# Fitting a minibinder to a DUF7666 domain

A methionine on one helix of the DUF7666 domain-containing protein offers a long, flexible, nonpolar side chain to an approaching partner. The site around it includes more of that helix and the neighbouring strands, and the binder we follow there is a 65-residue minibinder.

Target sequence: MIAYKAFGPGLVCRNYQFEKGRNVTDKAKCAAGGFHCAEDPLDCLCYYQWNGKNEFWIVEAGGDIDEDGVDTRISCTELTTLAKLDEERYLMAAVAYMMQHPERTRNKVVDQGPFHVCRDKEPRATGKMNSWILLAREEMGEVREYVIAQVDGVKVRAGHEYGMSELREAVQA

Starting binder: MSRRRVFLRLERDGSVLVLKAKKSNEPAVRATLALAEIIAEQLDGARIEEDEDDDLVEFALYFEE

Predicted starting complex, target first:
Amino acid sequence: MIAYKAFGPGLVCRNYQFEKGRNVTDKAKCAAGGFHCAEDPLDCLCYYQWNGKNEFWIVEAGGDIDEDGVDTRISCTELTTLAKLDEERYLMAAVAYMMQHPERTRNKVVDQGPFHVCRDKEPRATGKMNSWILLAREEMGEVREYVIAQVDGVKVRAGHEYGMSELREAVQA
Amino acid sequence: MSRRRVFLRLERDGSVLVLKAKKSNEPAVRATLALAEIIAEQLDGARIEEDEDDDLVEFALYFEE
């Protein structure tokens, strides 16, 4: 299954050194029961800050998979790193999750690190210089359109609250 | 979980990762393709094949591990 994992620099999580590609563990050897990742990429921010040193990856979870049902966290015995995410691609992954799981109401509003996320009927957000905005417009609980933009101080102004139409026009200018 | 399942198949010359979206939900199809493209950018020899049935669009991502 597709999931997302935050790491410290160089694919380190706690005291475990991951490798690019496929990683395997015996569930009996892991004190908390295998490798941990999240189905919603925005849940990774609950565990690791986006600080320019931590790494956020698309991963595939396999082997024995266990879901705790509290948030989108899973544990697994096989984990394959697929792609490292920058800010823009992280928000692309976040909106992909929202569109595939409209029933999930977590992370509709996120203001952490460089990210300003708003999912709503009339989404609005304000960002500081160099931050990233995701606006996702929902209609009857489903995301129907989105805009991702970086605040560059030219097209997209810092400290200005944008709605969907204004942000889309700013990006296209 | 079953409607979100991704199937990784290892073929002789590479691996296959399949991402699925409901064909009737065009924004979800576009977002799923964007996700497949993000993965393909970082995997050597990666390519994406699109297929569909009555209900689903499928993006099969072929790559080498």

All structures here are computer models, and each effect on binding is calculated from them, not measured. Every trial mutates the binder and is compared with the reference, the best design up to that point.

## 1. Leu35→Arg

Leu35, on the binder's helix, rests against Ala93 on the target's helix. The mutation is predicted to be strongly deleterious, and the starting design remains the reference.

The binder no longer finds a reliable placement on the target. Arginine's charge needs water or polar partners, and this largely nonpolar spot probably offers too little of either.

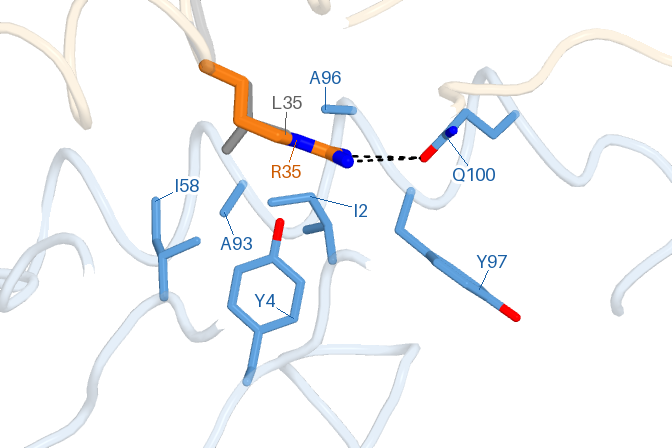
Leu35→Arg near target Tyr4, Ile58, Ala93 and Ala96, with the old side chain in gray, the new one in orange and target residues in blue. The close-ups each come from a single predicted structure, whose polar contacts are dashed; only those that persist from model to model count as bonds in the text.

## 2. Pro27→Ala/Leu35→Met

Both positions are on the binder's helix, where Pro27 lies against target Met99 and Arg144, and Leu35 against target Ala93. The pair is predicted to be beneficial and becomes the reference.

Ala27 meets target Tyr146, while Met35 reaches target Tyr4, Ile58, Ala93 and Ala96. The binder's Ser24 and Asn25 also engage target Arg144, the serine through a backbone hydrogen bond. Unbranched methionine may follow the nonpolar surface better, and alanine may let the adjoining loop settle, but their contributions cannot be separated.

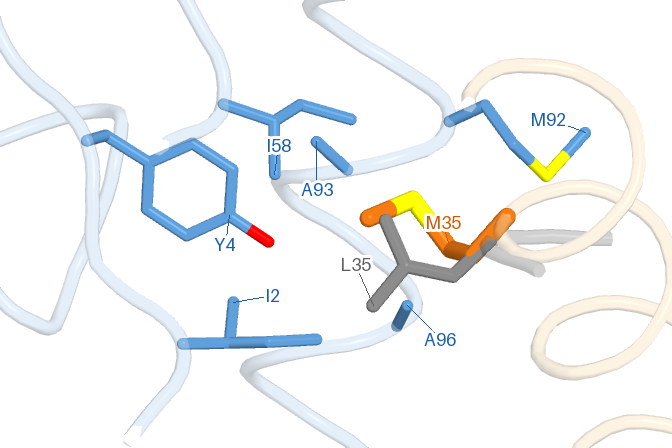
Leu35→Met among target Tyr4, Ile58, Met92, Ala93 and Ala96.

## 3. Ala27→Gly

This mutation removes the methyl group with which the binder's Ala27 touches target Tyr146. The change is predicted to be deleterious and is dropped.

Gly27 only brushes target Met99, Arg144 and Tyr146, and the binder's Ala31 loses its own contact with Tyr146. In this design, nothing appears to make up for the lost packing on the ring.

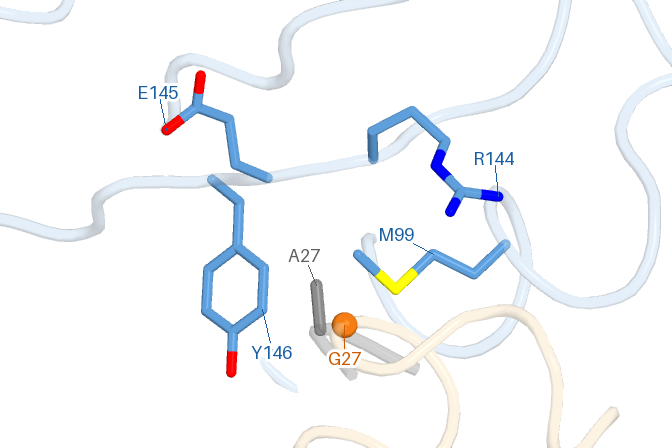
Ala27→Gly beside target Met99, Arg144 and Tyr146.

## 4. Leu17→Ala

Leu17, on the binder's second strand, just grazes target Leu82. Shortening it is predicted to be deleterious, so leucine stays.

Ala17 has no consistent contact with the target. Losing so faint a touch hardly explains the result; leucine may also brace the binder's own fold.

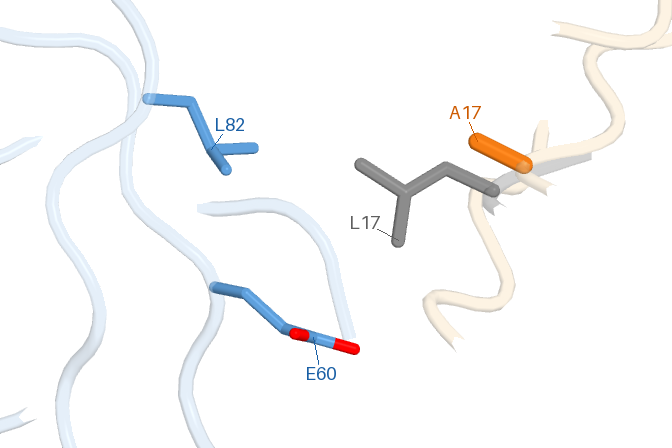
Leu17→Ala near target Glu60 and Leu82.

## 5. Leu17→Gln/Ala31→His

The binder's Leu17 lies at the margin of target Leu82, and its helical Ala31 fits against target Ala96, Met99 and Tyr146. Together the mutations are predicted to be deleterious, and neither is kept.

Gln17 skims target Ile2 and Glu60. His31 contacts target Met92, Val95, Ala96, Met99 and Tyr146, hydrogen bonding to Tyr146 and the Met92 backbone. The binder shifts, however: its Met35 and Leu43 gain contacts, while its Ala27 leaves target Tyr146 and its Ala34 leaves target Met92. The ring may wedge the helix aside, though losing Leu17 could itself account for the result.

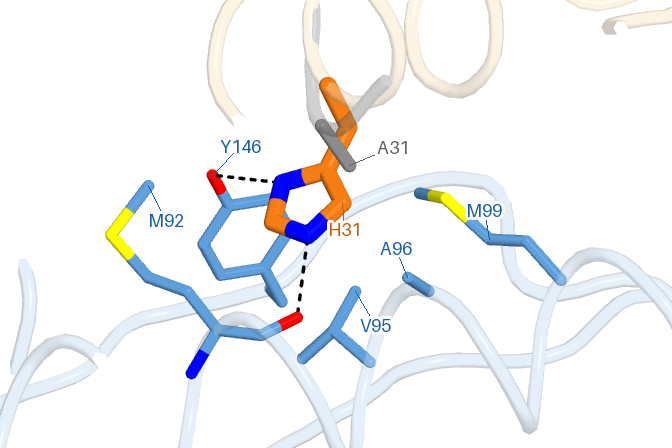
Ala31→His among target Met92, Val95, Ala96, Met99 and Tyr146.

## 6. Lys20→Asp

Lys20, on the binder's second strand, makes only glancing contact with target Gln100. Reversing its charge is predicted to be neutral, leaving the reference unchanged.

Asp20 touches the same glutamine just as lightly. With no charged target partner in contact, the sign of the charge seems to matter little.

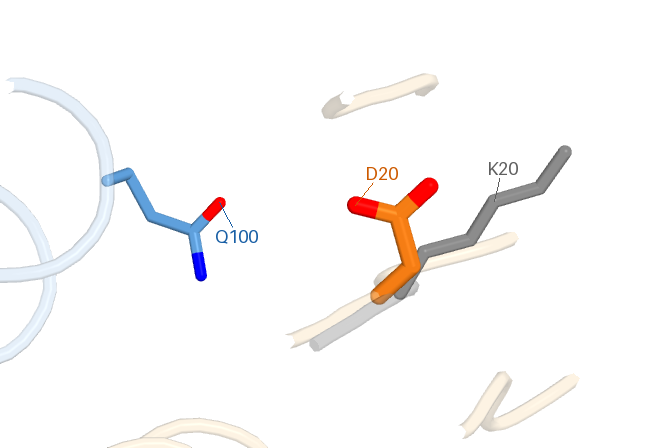
Lys20→Asp near target Gln100.

## 7. Phe7→Leu/Ala21→Lys

The binder's loop residue Phe7 leans on target Gln100, which Ala21 on the second strand scarcely reaches. This combination is predicted to be deleterious and is set aside.

Leu7 makes no lasting target contact, and Lys21 merely skims target Met99 and Gln100. Packing lost without replacement is a plausible cause, but either mutation could be responsible.

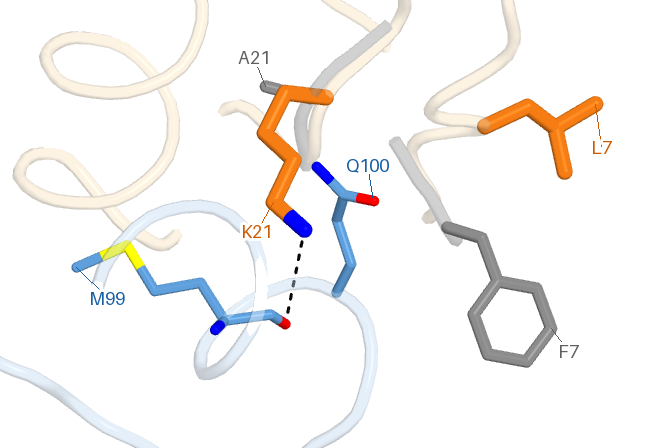
Phe7→Leu/Ala21→Lys near target Met99 and Gln100, with the old binder laid onto the new pose.

## 8. Met35→Ala

The binder's Met35 spans target Tyr4, Ile58, Ala93 and Ala96. Cutting it back is predicted to be strongly deleterious, and methionine is retained.

As with arginine, no dependable binding arrangement emerges. Alanine presumably leaves a gap between the proteins. The variants together suggest that this position needs both bulk and nonpolar character, which leucine and methionine supply.

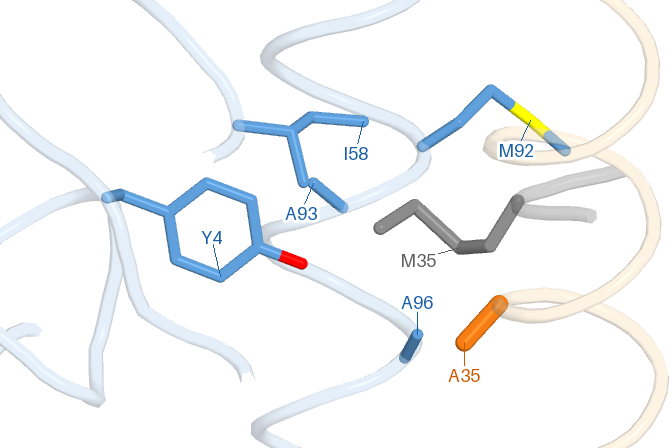
Met35→Ala facing target Tyr4, Ile58, Met92, Ala93 and Ala96.

## 9. Val6→Leu/Asn25→Lys

In the binder's loops, Val6 grazes target Gln100, while Asn25 hydrogen bonds to the backbone of target Val143 and lies against Arg144. The double mutation is predicted to be deleterious, so the reference stands.

Leu6 has no stable target contact, and Lys25 forms a salt bridge with target Glu142. Meanwhile the binder loses the Ser24 backbone bond to target Arg144, and its Ala27 and Ala31 both leave target Tyr146. An exposed salt bridge may be poor compensation for that close fit, although Leu6 could share the blame.

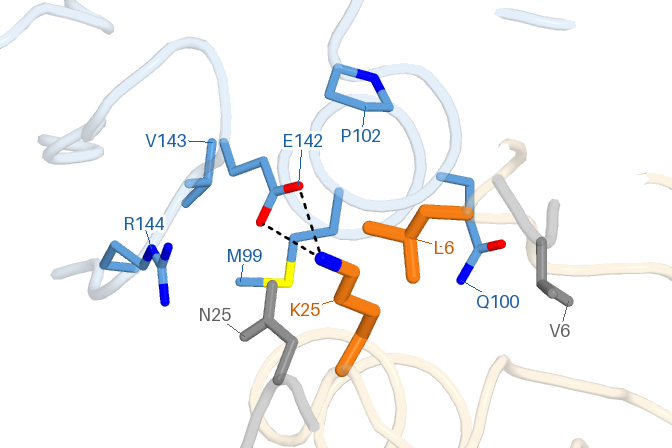
Val6→Leu/Asn25→Lys with target Gln100, Pro102, Glu142, Val143 and Arg144.

## 10. Leu10→Ile

Leu10, on the binder's first strand, sits against target Ile2. Swapping it for its isomer is predicted to be beneficial, and this design takes over as the reference.

Ile10 keeps the same partner, and the binder's Met35 gains contact with target Met92. The local contacts do not explain the gain. Side chains branched at the β-carbon suit strands, so isoleucine may steady the sheet and subtly reseat the helix.

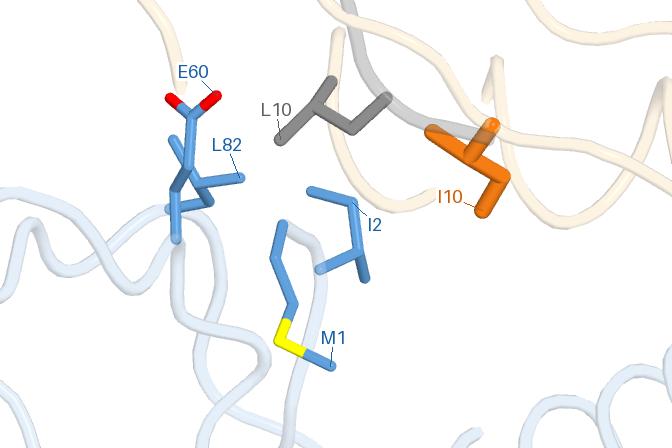
Leu10→Ile near target Met1, Ile2, Glu60 and Leu82.

## 11. Arg9→Met/Ala34→Gln

Arg9, on the binder's first strand, is at the fringe of target Gln100, and Ala34 on its helix touches target Met92. The pair is predicted to be neutral and is not carried forward.

Met9 has no persistent target contact. Gln34 stays on target Met92 and adds a hydrogen bond to Tyr146. That bond may simply replace one to water, or the two mutations may offset each other.

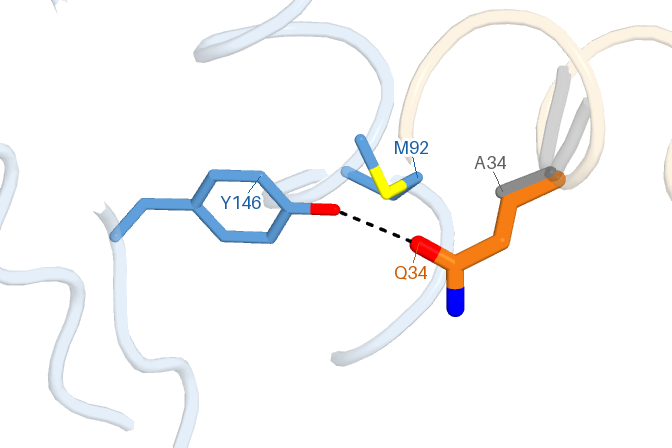
Ala34→Gln beside target Met92 and Tyr146.

## 12. Asn25→Trp

Asn25, in the loop before the binder's helix, hydrogen bonds to the backbone of target Val143. Tryptophan here is predicted to be deleterious, and asparagine stays.

Trp25 preserves that bond and spreads over target Glu142, Val143 and Arg144. Yet the binder's Ser24 loses its backbone bond to target Arg144, and its Met35 loses target Met92. The Ser24 bond also disappears in the Lys25 design, suggesting that larger side chains disturb how this loop meets the target strand.

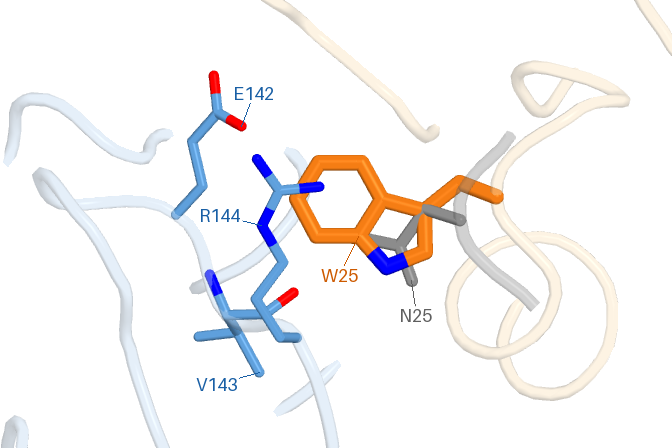
Asn25→Trp against target Glu142, Val143 and Arg144.

## 13. Ala34→Gly

The methyl group of the binder's Ala34 rests on target Met92. Its removal is predicted to be neutral, and the reference keeps alanine.

Gly34 hardly reaches that methionine. Elsewhere, the binder's Phe7 gains a backbone-to-backbone hydrogen bond with target Met99, and its Arg30 lies against target Tyr146 and bonds to its backbone. These gains may compensate, but the glutamine result also suggests that position 34 is tolerant.

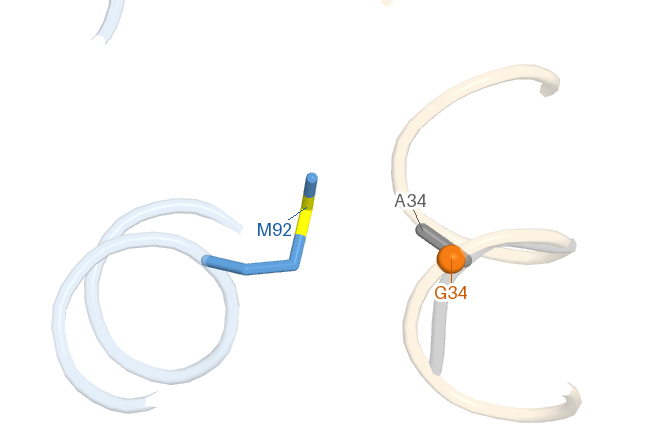
Ala34→Gly next to target Met92.

## 14. Phe7→Pro

In the current reference, the binder's loop residue Phe7 only lightly touches target Met99. Proline is predicted to be beneficial and joins the reference.

Pro7 nestles against target Met99, Pro102 and Glu142, and the binder's Val6 reaches target Pro102. The binder's Lys22 gains a salt bridge with target Glu142, though it also approaches the like charge of Arg144. Proline's ring restricts the backbone and probably holds the loop in a shape that fits, which leucine would not do.

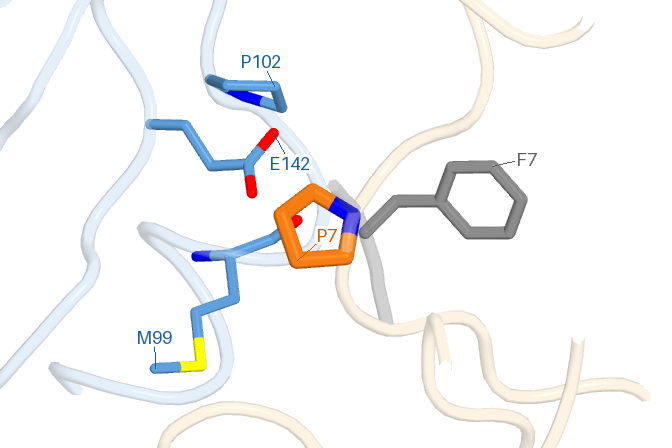
Phe7→Pro among target Met99, Pro102 and Glu142.

## 15. Ile38→Tyr

Ile38, on the binder's helix, lies against target Arg89 and Met92. The aromatic replacement is predicted to be deleterious and is discarded.

Tyr38 contacts target Ala83, Lys84 and Arg89 and hydrogen bonds to the Lys84 backbone. The binder's Gln42 loses its own bond to that backbone, its Glu41 loses a salt bridge with target Arg89, and its Ile39 leaves target Leu82. Tyrosine seems to win its contacts by displacing its neighbours.

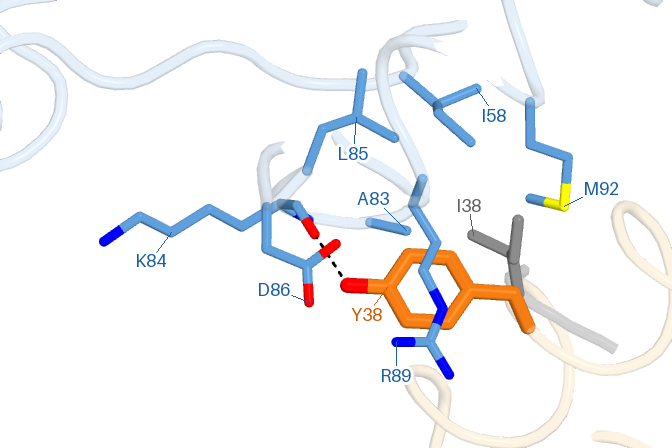
Ile38→Tyr near target Ala83, Lys84, Arg89 and Met92.

## 16. Ala27→Gly

The binder's Ala27 still touches target Tyr146, but the reference now also carries Ile10 and Pro7. This time glycine is predicted to be neutral, and it is not adopted.

Gly27 forms a backbone-to-backbone hydrogen bond with target Arg144, not seen in trial 3. That bond may repay the lost packing. A mutation's effect can thus depend on the rest of the design.

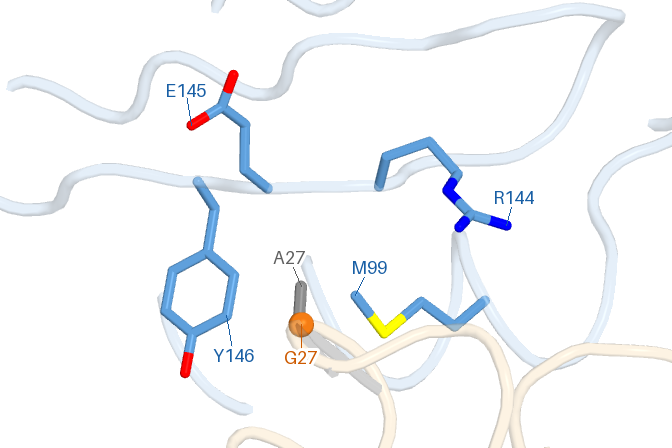
Ala27→Gly near target Met99, Arg144, Glu145 and Tyr146.

## 17. Ser2→Asp/Val6→Ala

In the binder's opening loop, Ser2 has no regular target partner, while Val6 touches target Gln100 and Pro102. The two mutations are predicted to be neutral together, and the reference is unchanged.

Asp2 likewise finds no partner. Ala6 keeps target Gln100 but gives up Pro102, and the binder's Phe63 gains contact with target Leu82. Both mutated positions appear to be peripheral.

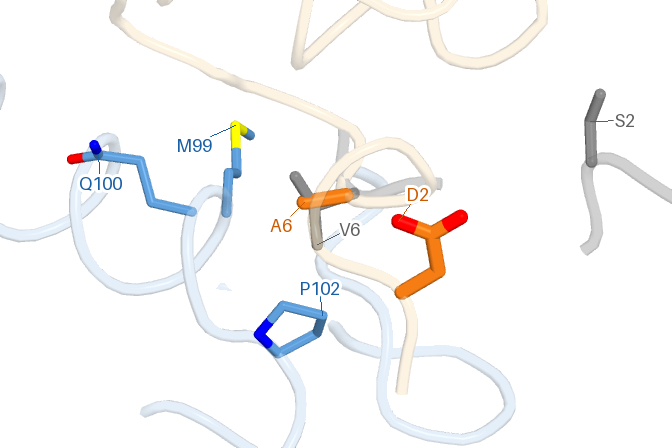
Ser2→Asp/Val6→Ala in a view with target Met99, Gln100 and Pro102.

## What the target asks of a binder

The best design comes from trial 14 and carries Phe7→Pro/Leu10→Ile/Pro27→Ala/Leu35→Met. It is predicted to be a large improvement on the start, with a confidently modelled interface.

Final binder: MSRRRVPLRIERDGSVLVLKAKKSNEAAVRATLAMAEIIAEQLDGARIEEDEDDDLVEFALYFEE

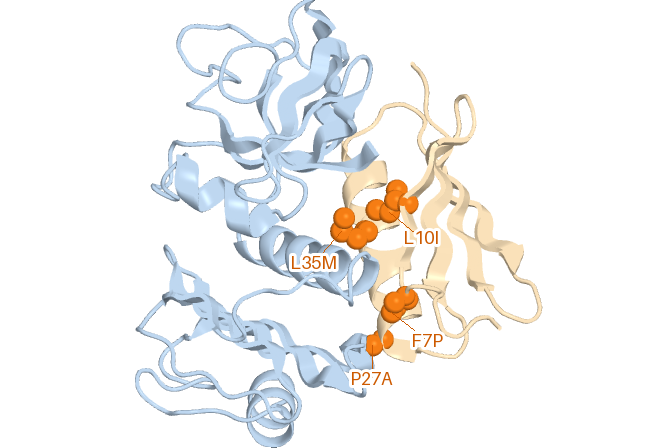
The final complex, with the target in pale blue, the binder in pale orange and the side chains that differ from the start as orange spheres.

Above all, the predictions favor a substantial nonpolar side chain at binder position 35, where methionine covers target Met92, Ala93 and Ala96. Along the same helix they favor small residues at 27 and, less certainly, 31, facing target Tyr146. Isoleucine at 38 leaves room for the binder's Ile39 to meet target Leu82, its Glu41 to pair with target Arg89, and its Gln42 to bond to the target's Lys84 backbone.

Outside the helix, the models favor binder Pro7 against target Met99 and Pro102, Ile10 against target Ile2, and leucine at 17. Compact, polar Asn25 suits the target strand from Glu142 to Arg144. Binder positions 20 and 34 appear permissive, as do 2, 6 and 9, though those three are changed only in pairs.

The predictions argue against arginine or a very short side chain at binder position 35, and against large rings at 25 and 38, where new contacts come at the expense of those the neighbouring residues already make.